Engineer: The target is a BON domain protein from Planctomycetia, possibly just one domain of it, and the binder is an antibody Fv.

Target sequence: MVLGKPVPDKTLLRSVTQKISQRSGGSGSKVVASVNGGVVTLTGVLGQEYQRRPLLSSMSGISGVRRTVDQMTVAPPKKREQ

Starting design: VH: EVQLQQSGPELVQPGASVKISCKTSGYGVTFPLMHWVKQSHGKSLEWIGGIKTGSGKTSYKQSFKDKATLTVDKSSSTAYMELNSLTSEDSAVYYCATTAFDYWGQGTLVTVSA VL: DILLTQSPAILSVSPGERVSFSCRASQSVDDYLHWFQQRINGSPRLLIEYATTLKSGIPSRFSGSGSGTDFTLTINSVESEDIADYYCQQTYTDTITFGSGTKLEIK

Where is the site?

Analyst: It spans the target's N-terminal loop, M1 to P6, a helix face around S57 and S60, and a loop and strand from V65 to D70. Numbering is sequential along each chain. Binder residues are marked heavy or light, and the rest are the target's. Every structure and binding effect here is a computed prediction, not a measurement.

At the start, heavy G28 and heavy T30 form backbone hydrogen bonds with D70 and T68, while heavy V29, heavy F31 and heavy Y103 gather around R67. Salt bridges join heavy D102 to R67, light E49 to R66 and light D31 to K5.

Engineer: How does a candidate with heavy A100T and heavy Y103V fare?

Analyst: It scores below the start, which remains the running best. In CDR-H3, threonine hydrogen-bonds to R66, which alanine only grazes, but valine gives up the tyrosine's packing on R67. That loss may outweigh the gain.

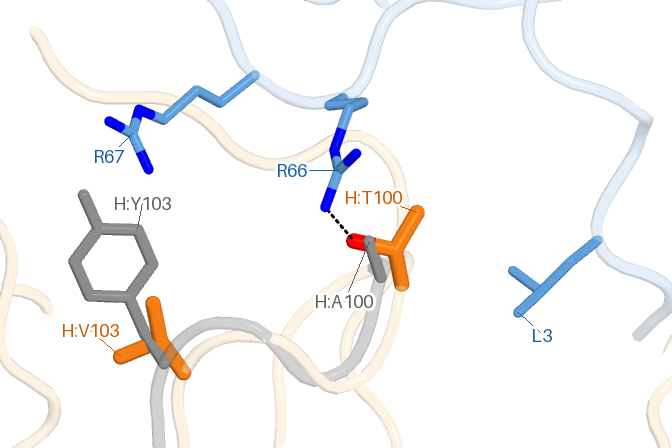
Heavy A100T and heavy Y103V beside L3, R66 and R67, with old side chains gray, new ones orange and target residues blue. Dashes in these pictures mark polar contacts in a single prediction; the discussion ignores those that don't recur across predictions.

Engineer: What about heavy Y103I with light T91G?

Analyst: That scores about level with the running best and is not kept. Isoleucine only brushes R67, and glycine in CDR-L3 loses most of the threonine's contact with V2. The contacts don't explain why this costs so little.

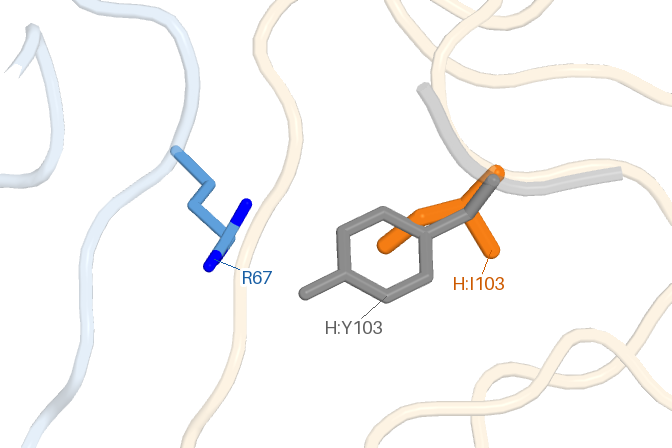
Heavy Y103I beside target R67.

Engineer: And heavy V29L with heavy A100G?

Analyst: This pair scores below the running best. The longer leucine in CDR-H1 lies against V69 instead of R67. Glycine, like alanine, hardly reaches L3 or R66, though heavy D102 gains packing on R66. Leaving R67 less covered may be the cost.

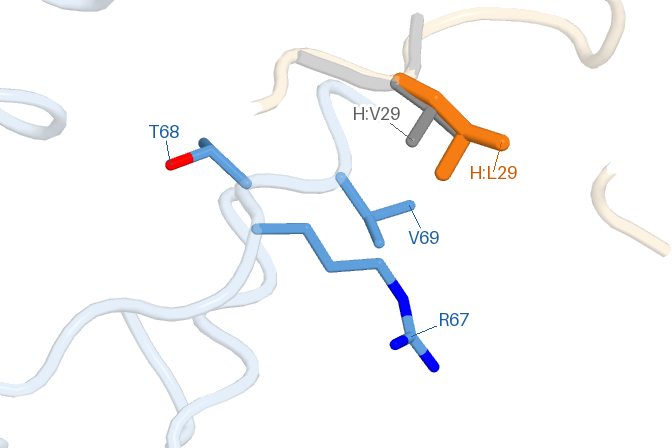
Heavy V29L with target R67, T68 and V69.

Engineer: What do heavy G28I and heavy P32E do?

Analyst: They score far below the running best. In CDR-H1, the glycine bonds to D70's backbone and the proline rests on S60, V65 and R66. The candidate has no reliable placement, so its contacts are unknown. Both original residues have unusual backbone preferences, which the loop may need.

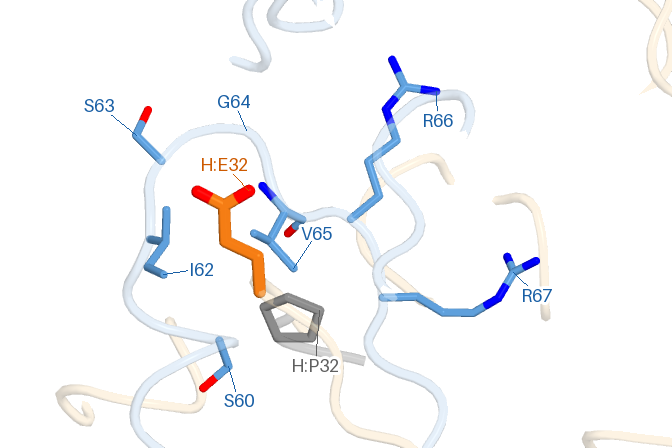
Heavy P32E near target S60, V65 and R66.

Engineer: How about light E49M with light T91V?

Analyst: The candidate scores far below the running best, and its position on the target is uncertain. Neutral methionine cannot reproduce the framework glutamate's salt bridge to R66, and valine removes a hydroxyl beside V2. The lost charge is a plausible cause, though neither substitution is isolated.

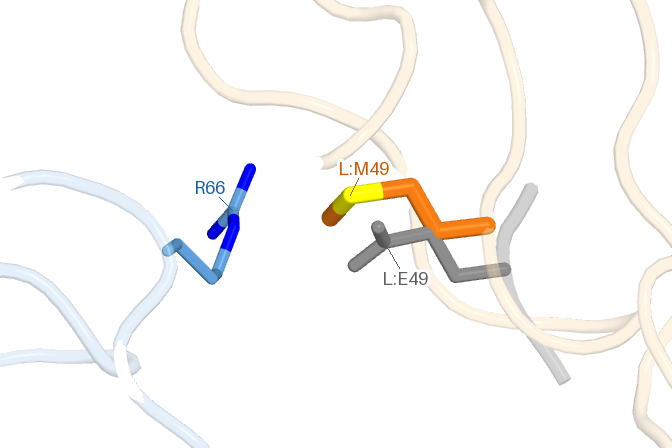
Light E49M beside target R66.

Engineer: And heavy P32N with light Y32E?

Analyst: These score far below the running best, with no trustworthy model of the complex. They replace the proline against S60, V65 and R66, and a CDR-L1 tyrosine that covers G4 and K5 and bonds to K5's backbone. Flexible polar residues probably replace those rings poorly.

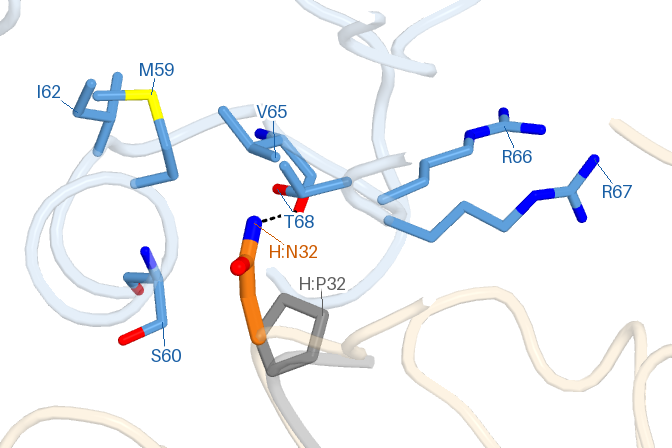
Heavy P32N near target S60, V65 and R66.

Engineer: What happens with heavy Y103E and light Y50Q?

Analyst: The result scores below the running best. Glutamate scarcely reaches R67 despite its opposite charge. In CDR-L2, glutamine keeps P6 but loses the tyrosine's packing on G4 and K5 and its bond to G4's backbone. New L3 contacts from heavy F101 and light T91 apparently don't compensate.

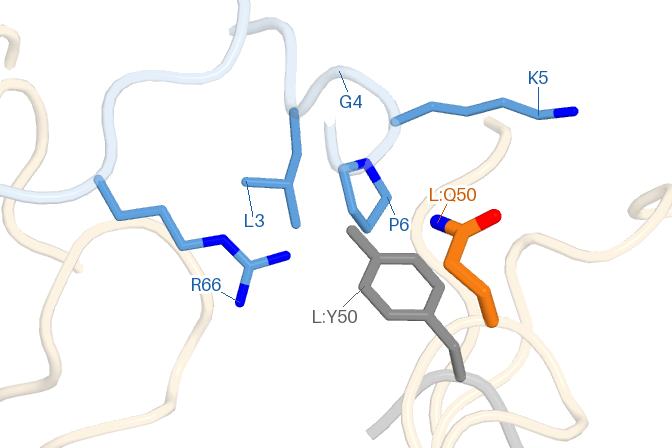
Light Y50Q with target G4, K5 and P6.

Engineer: What about heavy L33Y with heavy Y103F?

Analyst: It scores above the running best and replaces it. The CDR-H1 tyrosine reaches V2, where leucine has no stable contact, and phenylalanine keeps a ring against R67. Heavy H35 gains V2 and light Y32 gains M1, while heavy T99 loses its bond to R66's backbone. Fuller coverage of the N-terminus may explain the gain.

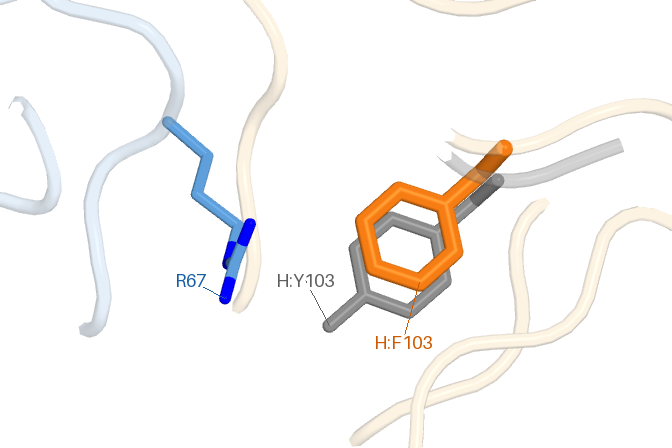
Heavy Y103F beside target R67.

Engineer: How do heavy T99A and light Y50F fare?

Analyst: Together they score far below the running best. Heavy position 99 makes only glancing contact either way. Phenylalanine lies against K5 and P6 but lacks the hydroxyl to bond with G4's backbone. Light Y32 also loses G4, and light D94 loses a bond to M1's backbone, suggesting a looser hold on this loop.

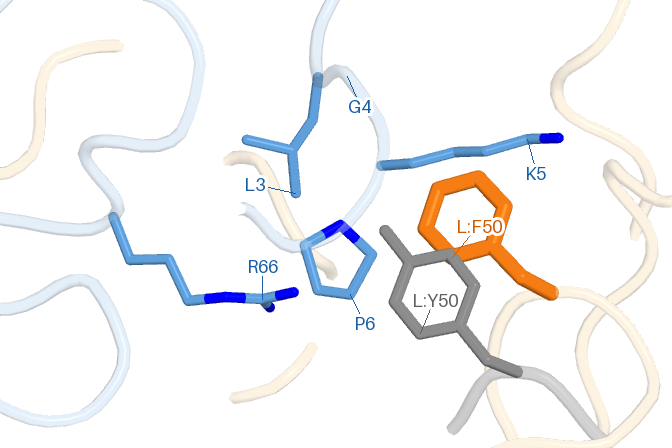
Light Y50F with target G4, K5 and P6.

Engineer: And heavy T30V with heavy Y33H?

Analyst: This candidate scores above the running best, so both substitutions carry forward. Valine keeps the backbone bond to T68 and adds nonpolar contact with L56. Histidine trades V2 for M1, which heavy H35, heavy K52 and heavy S59 now also touch, while light Y32 and light D94 release it. The methionine may fit better against the heavy chain.

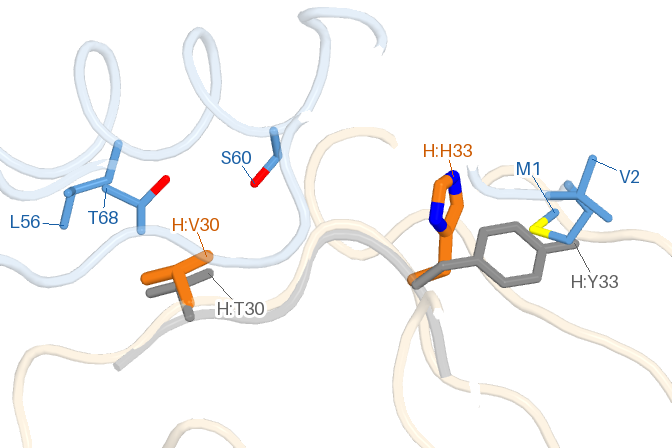
Heavy T30V and heavy Y33H with target M1, V2, L56 and T68.

Engineer: What do heavy H33L and heavy T53Y give?

Analyst: A candidate that scores far below the running best. Leucine still meets M1, but heavy H35 no longer packs there. In CDR-H2, threonine skims S60, whereas tyrosine finds no lasting partner. A disturbed fit around M1 or the added bulk could be responsible.

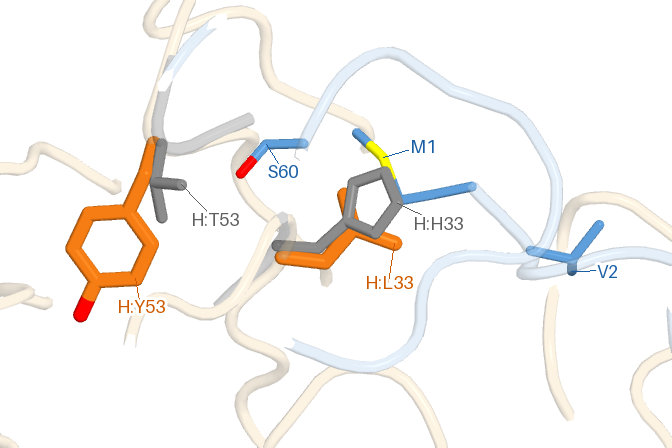
Heavy H33L and heavy T53Y with target M1, V2 and S60.

Engineer: How about heavy G54A with light K55Y?

Analyst: The pair scores above the running best and is kept. Alanine's methyl in CDR-H2 settles against S57, which glycine hardly reaches. In CDR-L2, tyrosine only grazes R66 but removes a positive charge beside it. Better packing, less repulsion or both may help.

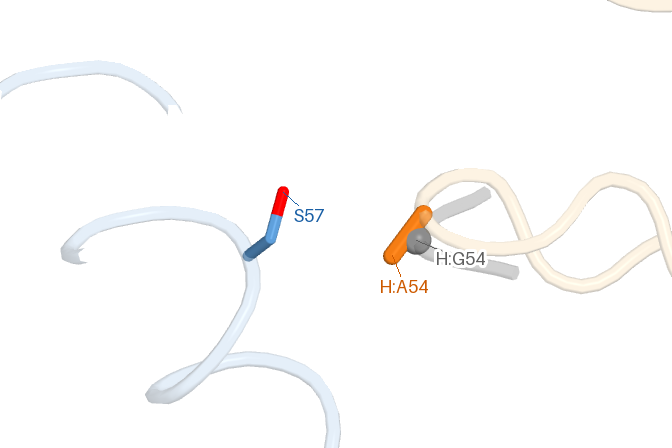
Heavy G54A beside target S57.

Engineer: And heavy V30T with heavy H33Y?

Analyst: That reversal scores below the running best. The backbone bond to T68 persists, but tyrosine moves from M1 to V2, and heavy H35 loses a bond to M1's backbone. Valine's L56 contact is already absent in the running best, so the shift around M1 seems the likelier cause.

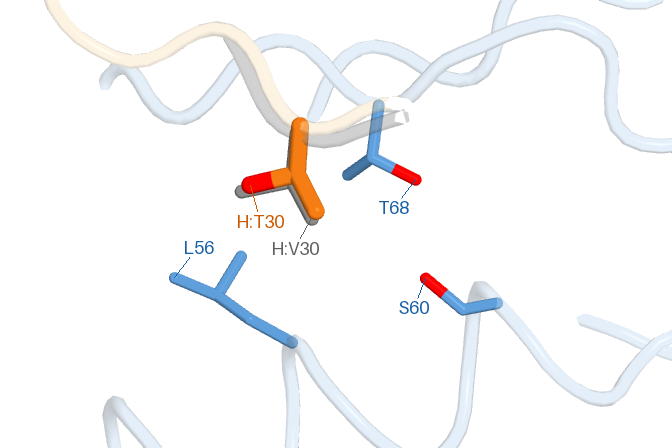
Heavy V30T with target L56, S60 and T68.

Engineer: What about heavy P32N with heavy F103S?

Analyst: It scores far below the running best and cannot be placed with confidence. Small polar residues replace the proline against S60, V65 and R66 and the ring against R67, probably undermining the packing along this stretch.

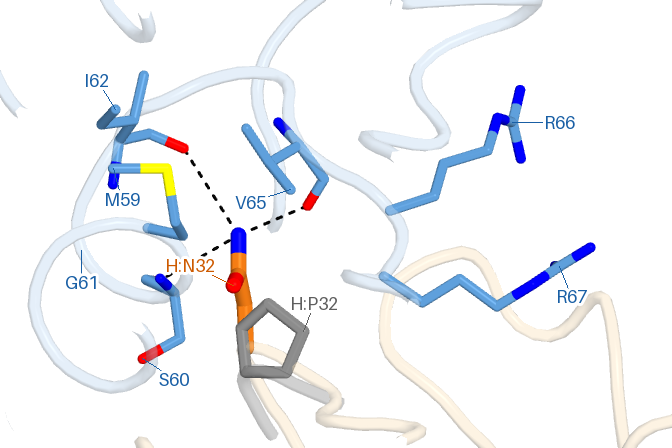
Heavy P32N near target S60, V65, R66 and R67.

Engineer: How do heavy G28N and heavy H35V do?

Analyst: They score below the running best. Asparagine keeps the backbone bond to D70 and adds packing there. Valine in CDR-H1, however, loses both the histidine's hydrogen bond and its packing with M1, which likely matters more.

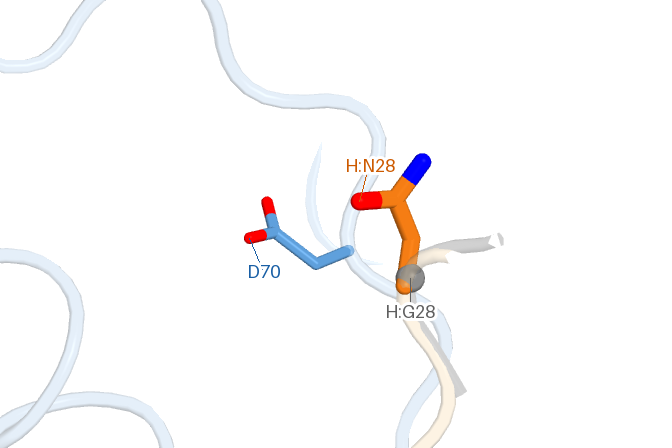
Heavy G28N beside target D70.

Engineer: And heavy V30D with heavy F31Y?

Analyst: This one scores far below the running best. Aspartate keeps the backbone bond to T68 and adds a hydrogen bond to S60, while tyrosine lies on R67 as phenylalanine does. The contacts don't explain the drop, though partly burying a charge could be costly.

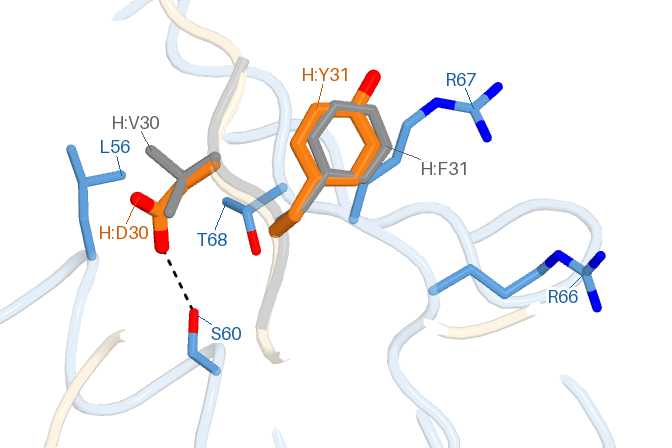
Heavy V30D and heavy F31Y with target S60, R67 and T68.

Engineer: What happens with heavy P32L and light I96M?

Analyst: The candidate scores far below the running best. Leucine keeps S60 and V65 but loses R66, and heavy V29 leaves R67. Methionine in CDR-L3 preserves the V2 contact. Light D31 gains a salt bridge to K5, and light Y50 gains contacts with L3 and K5, but these apparently cannot offset a disturbed CDR-H1.

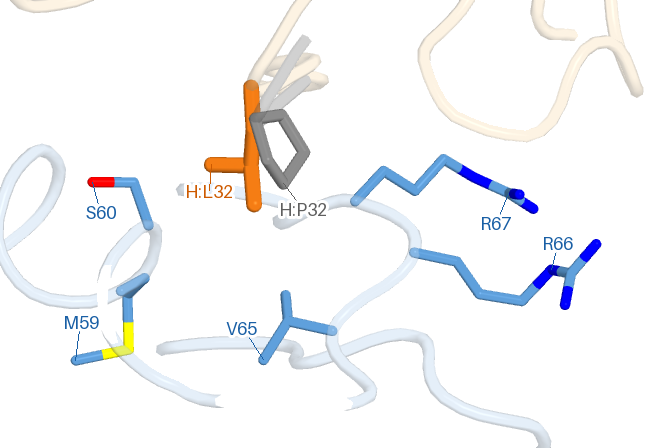
Heavy P32L near target S60, V65 and R66.

Engineer: How about heavy F31I with light T91P?

Analyst: These substitutions score far below the running best. Isoleucine still meets R67, but proline gives up V2 and merely brushes M1. Heavy V29 loses R67, heavy P32 shifts from V65 to R67, and heavy H33 loses M1. Despite some other new contacts, the rearranged interface seems to fit less well.

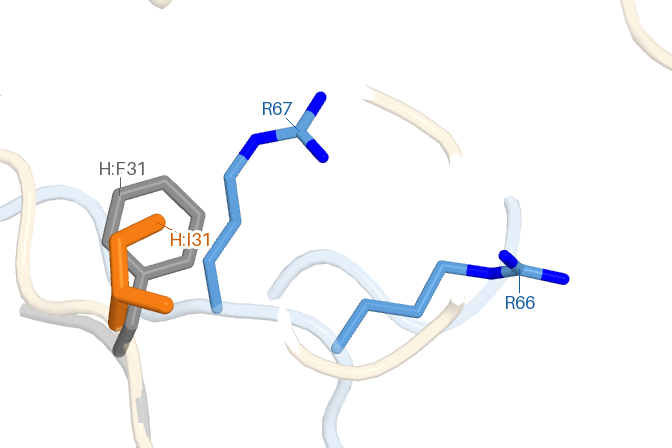
Heavy F31I with target R66 and R67.

Engineer: Which design is best overall?

Analyst: The one carrying heavy T30V, heavy L33H, heavy G54A, heavy Y103F and light K55Y. It scores far above the start, and its interface is predicted with confidence.

Its sequence: VH: EVQLQQSGPELVQPGASVKISCKTSGYGVVFPHMHWVKQSHGKSLEWIGGIKTASGKTSYKQSFKDKATLTVDKSSSTAYMELNSLTSEDSAVYYCATTAFDFWGQGTLVTVSA VL: DILLTQSPAILSVSPGERVSFSCRASQSVDDYLHWFQQRINGSPRLLIEYATTLYSGIPSRFSGSGSGTDFTLTINSVESEDIADYYCQQTYTDTITFGSGTKLEIK

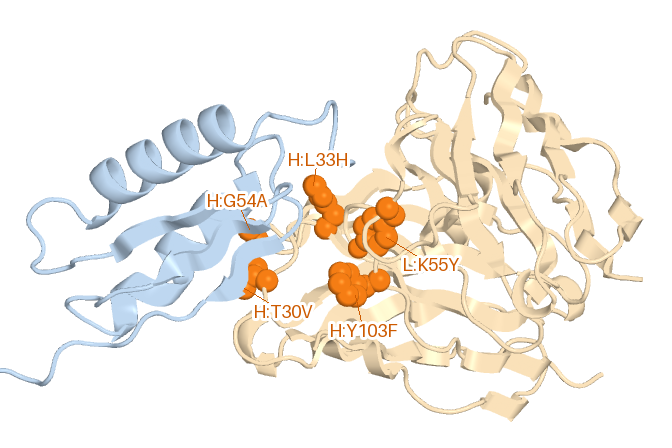
The whole final complex, with the target pale blue, the binder pale orange and side chains that differ from the start as orange spheres.

Engineer: So what does this target want from a binder?

Analyst: The substitutions come in pairs, so single-position preferences are inferences. The predictions favor a CDR-H1 that pairs its backbone with T68 and D70, with glycine at heavy 28, valine at heavy 30 and proline at heavy 32. Around R67 they favor heavy V29 and aromatic rings at heavy 31 and heavy 103, although one candidate tolerates isoleucine at the latter. The acidic heavy D102 and light E49 complement the target's arginines, with a neutral residue at light 55 nearby.

At the N-terminal loop, they favor histidines at heavy 33 and heavy 35 against M1, light T91 and light I96 against V2, and tyrosines at light 32 and light 50 along G4 to P6. Alanine at heavy 54 suits the helix at S57.

They disfavor replacing heavy P32, putting a charge at heavy 30, removing the acid at light 49 or the hydroxyl at light 50, and trading established packing around M1 or R67 for a new contact elsewhere.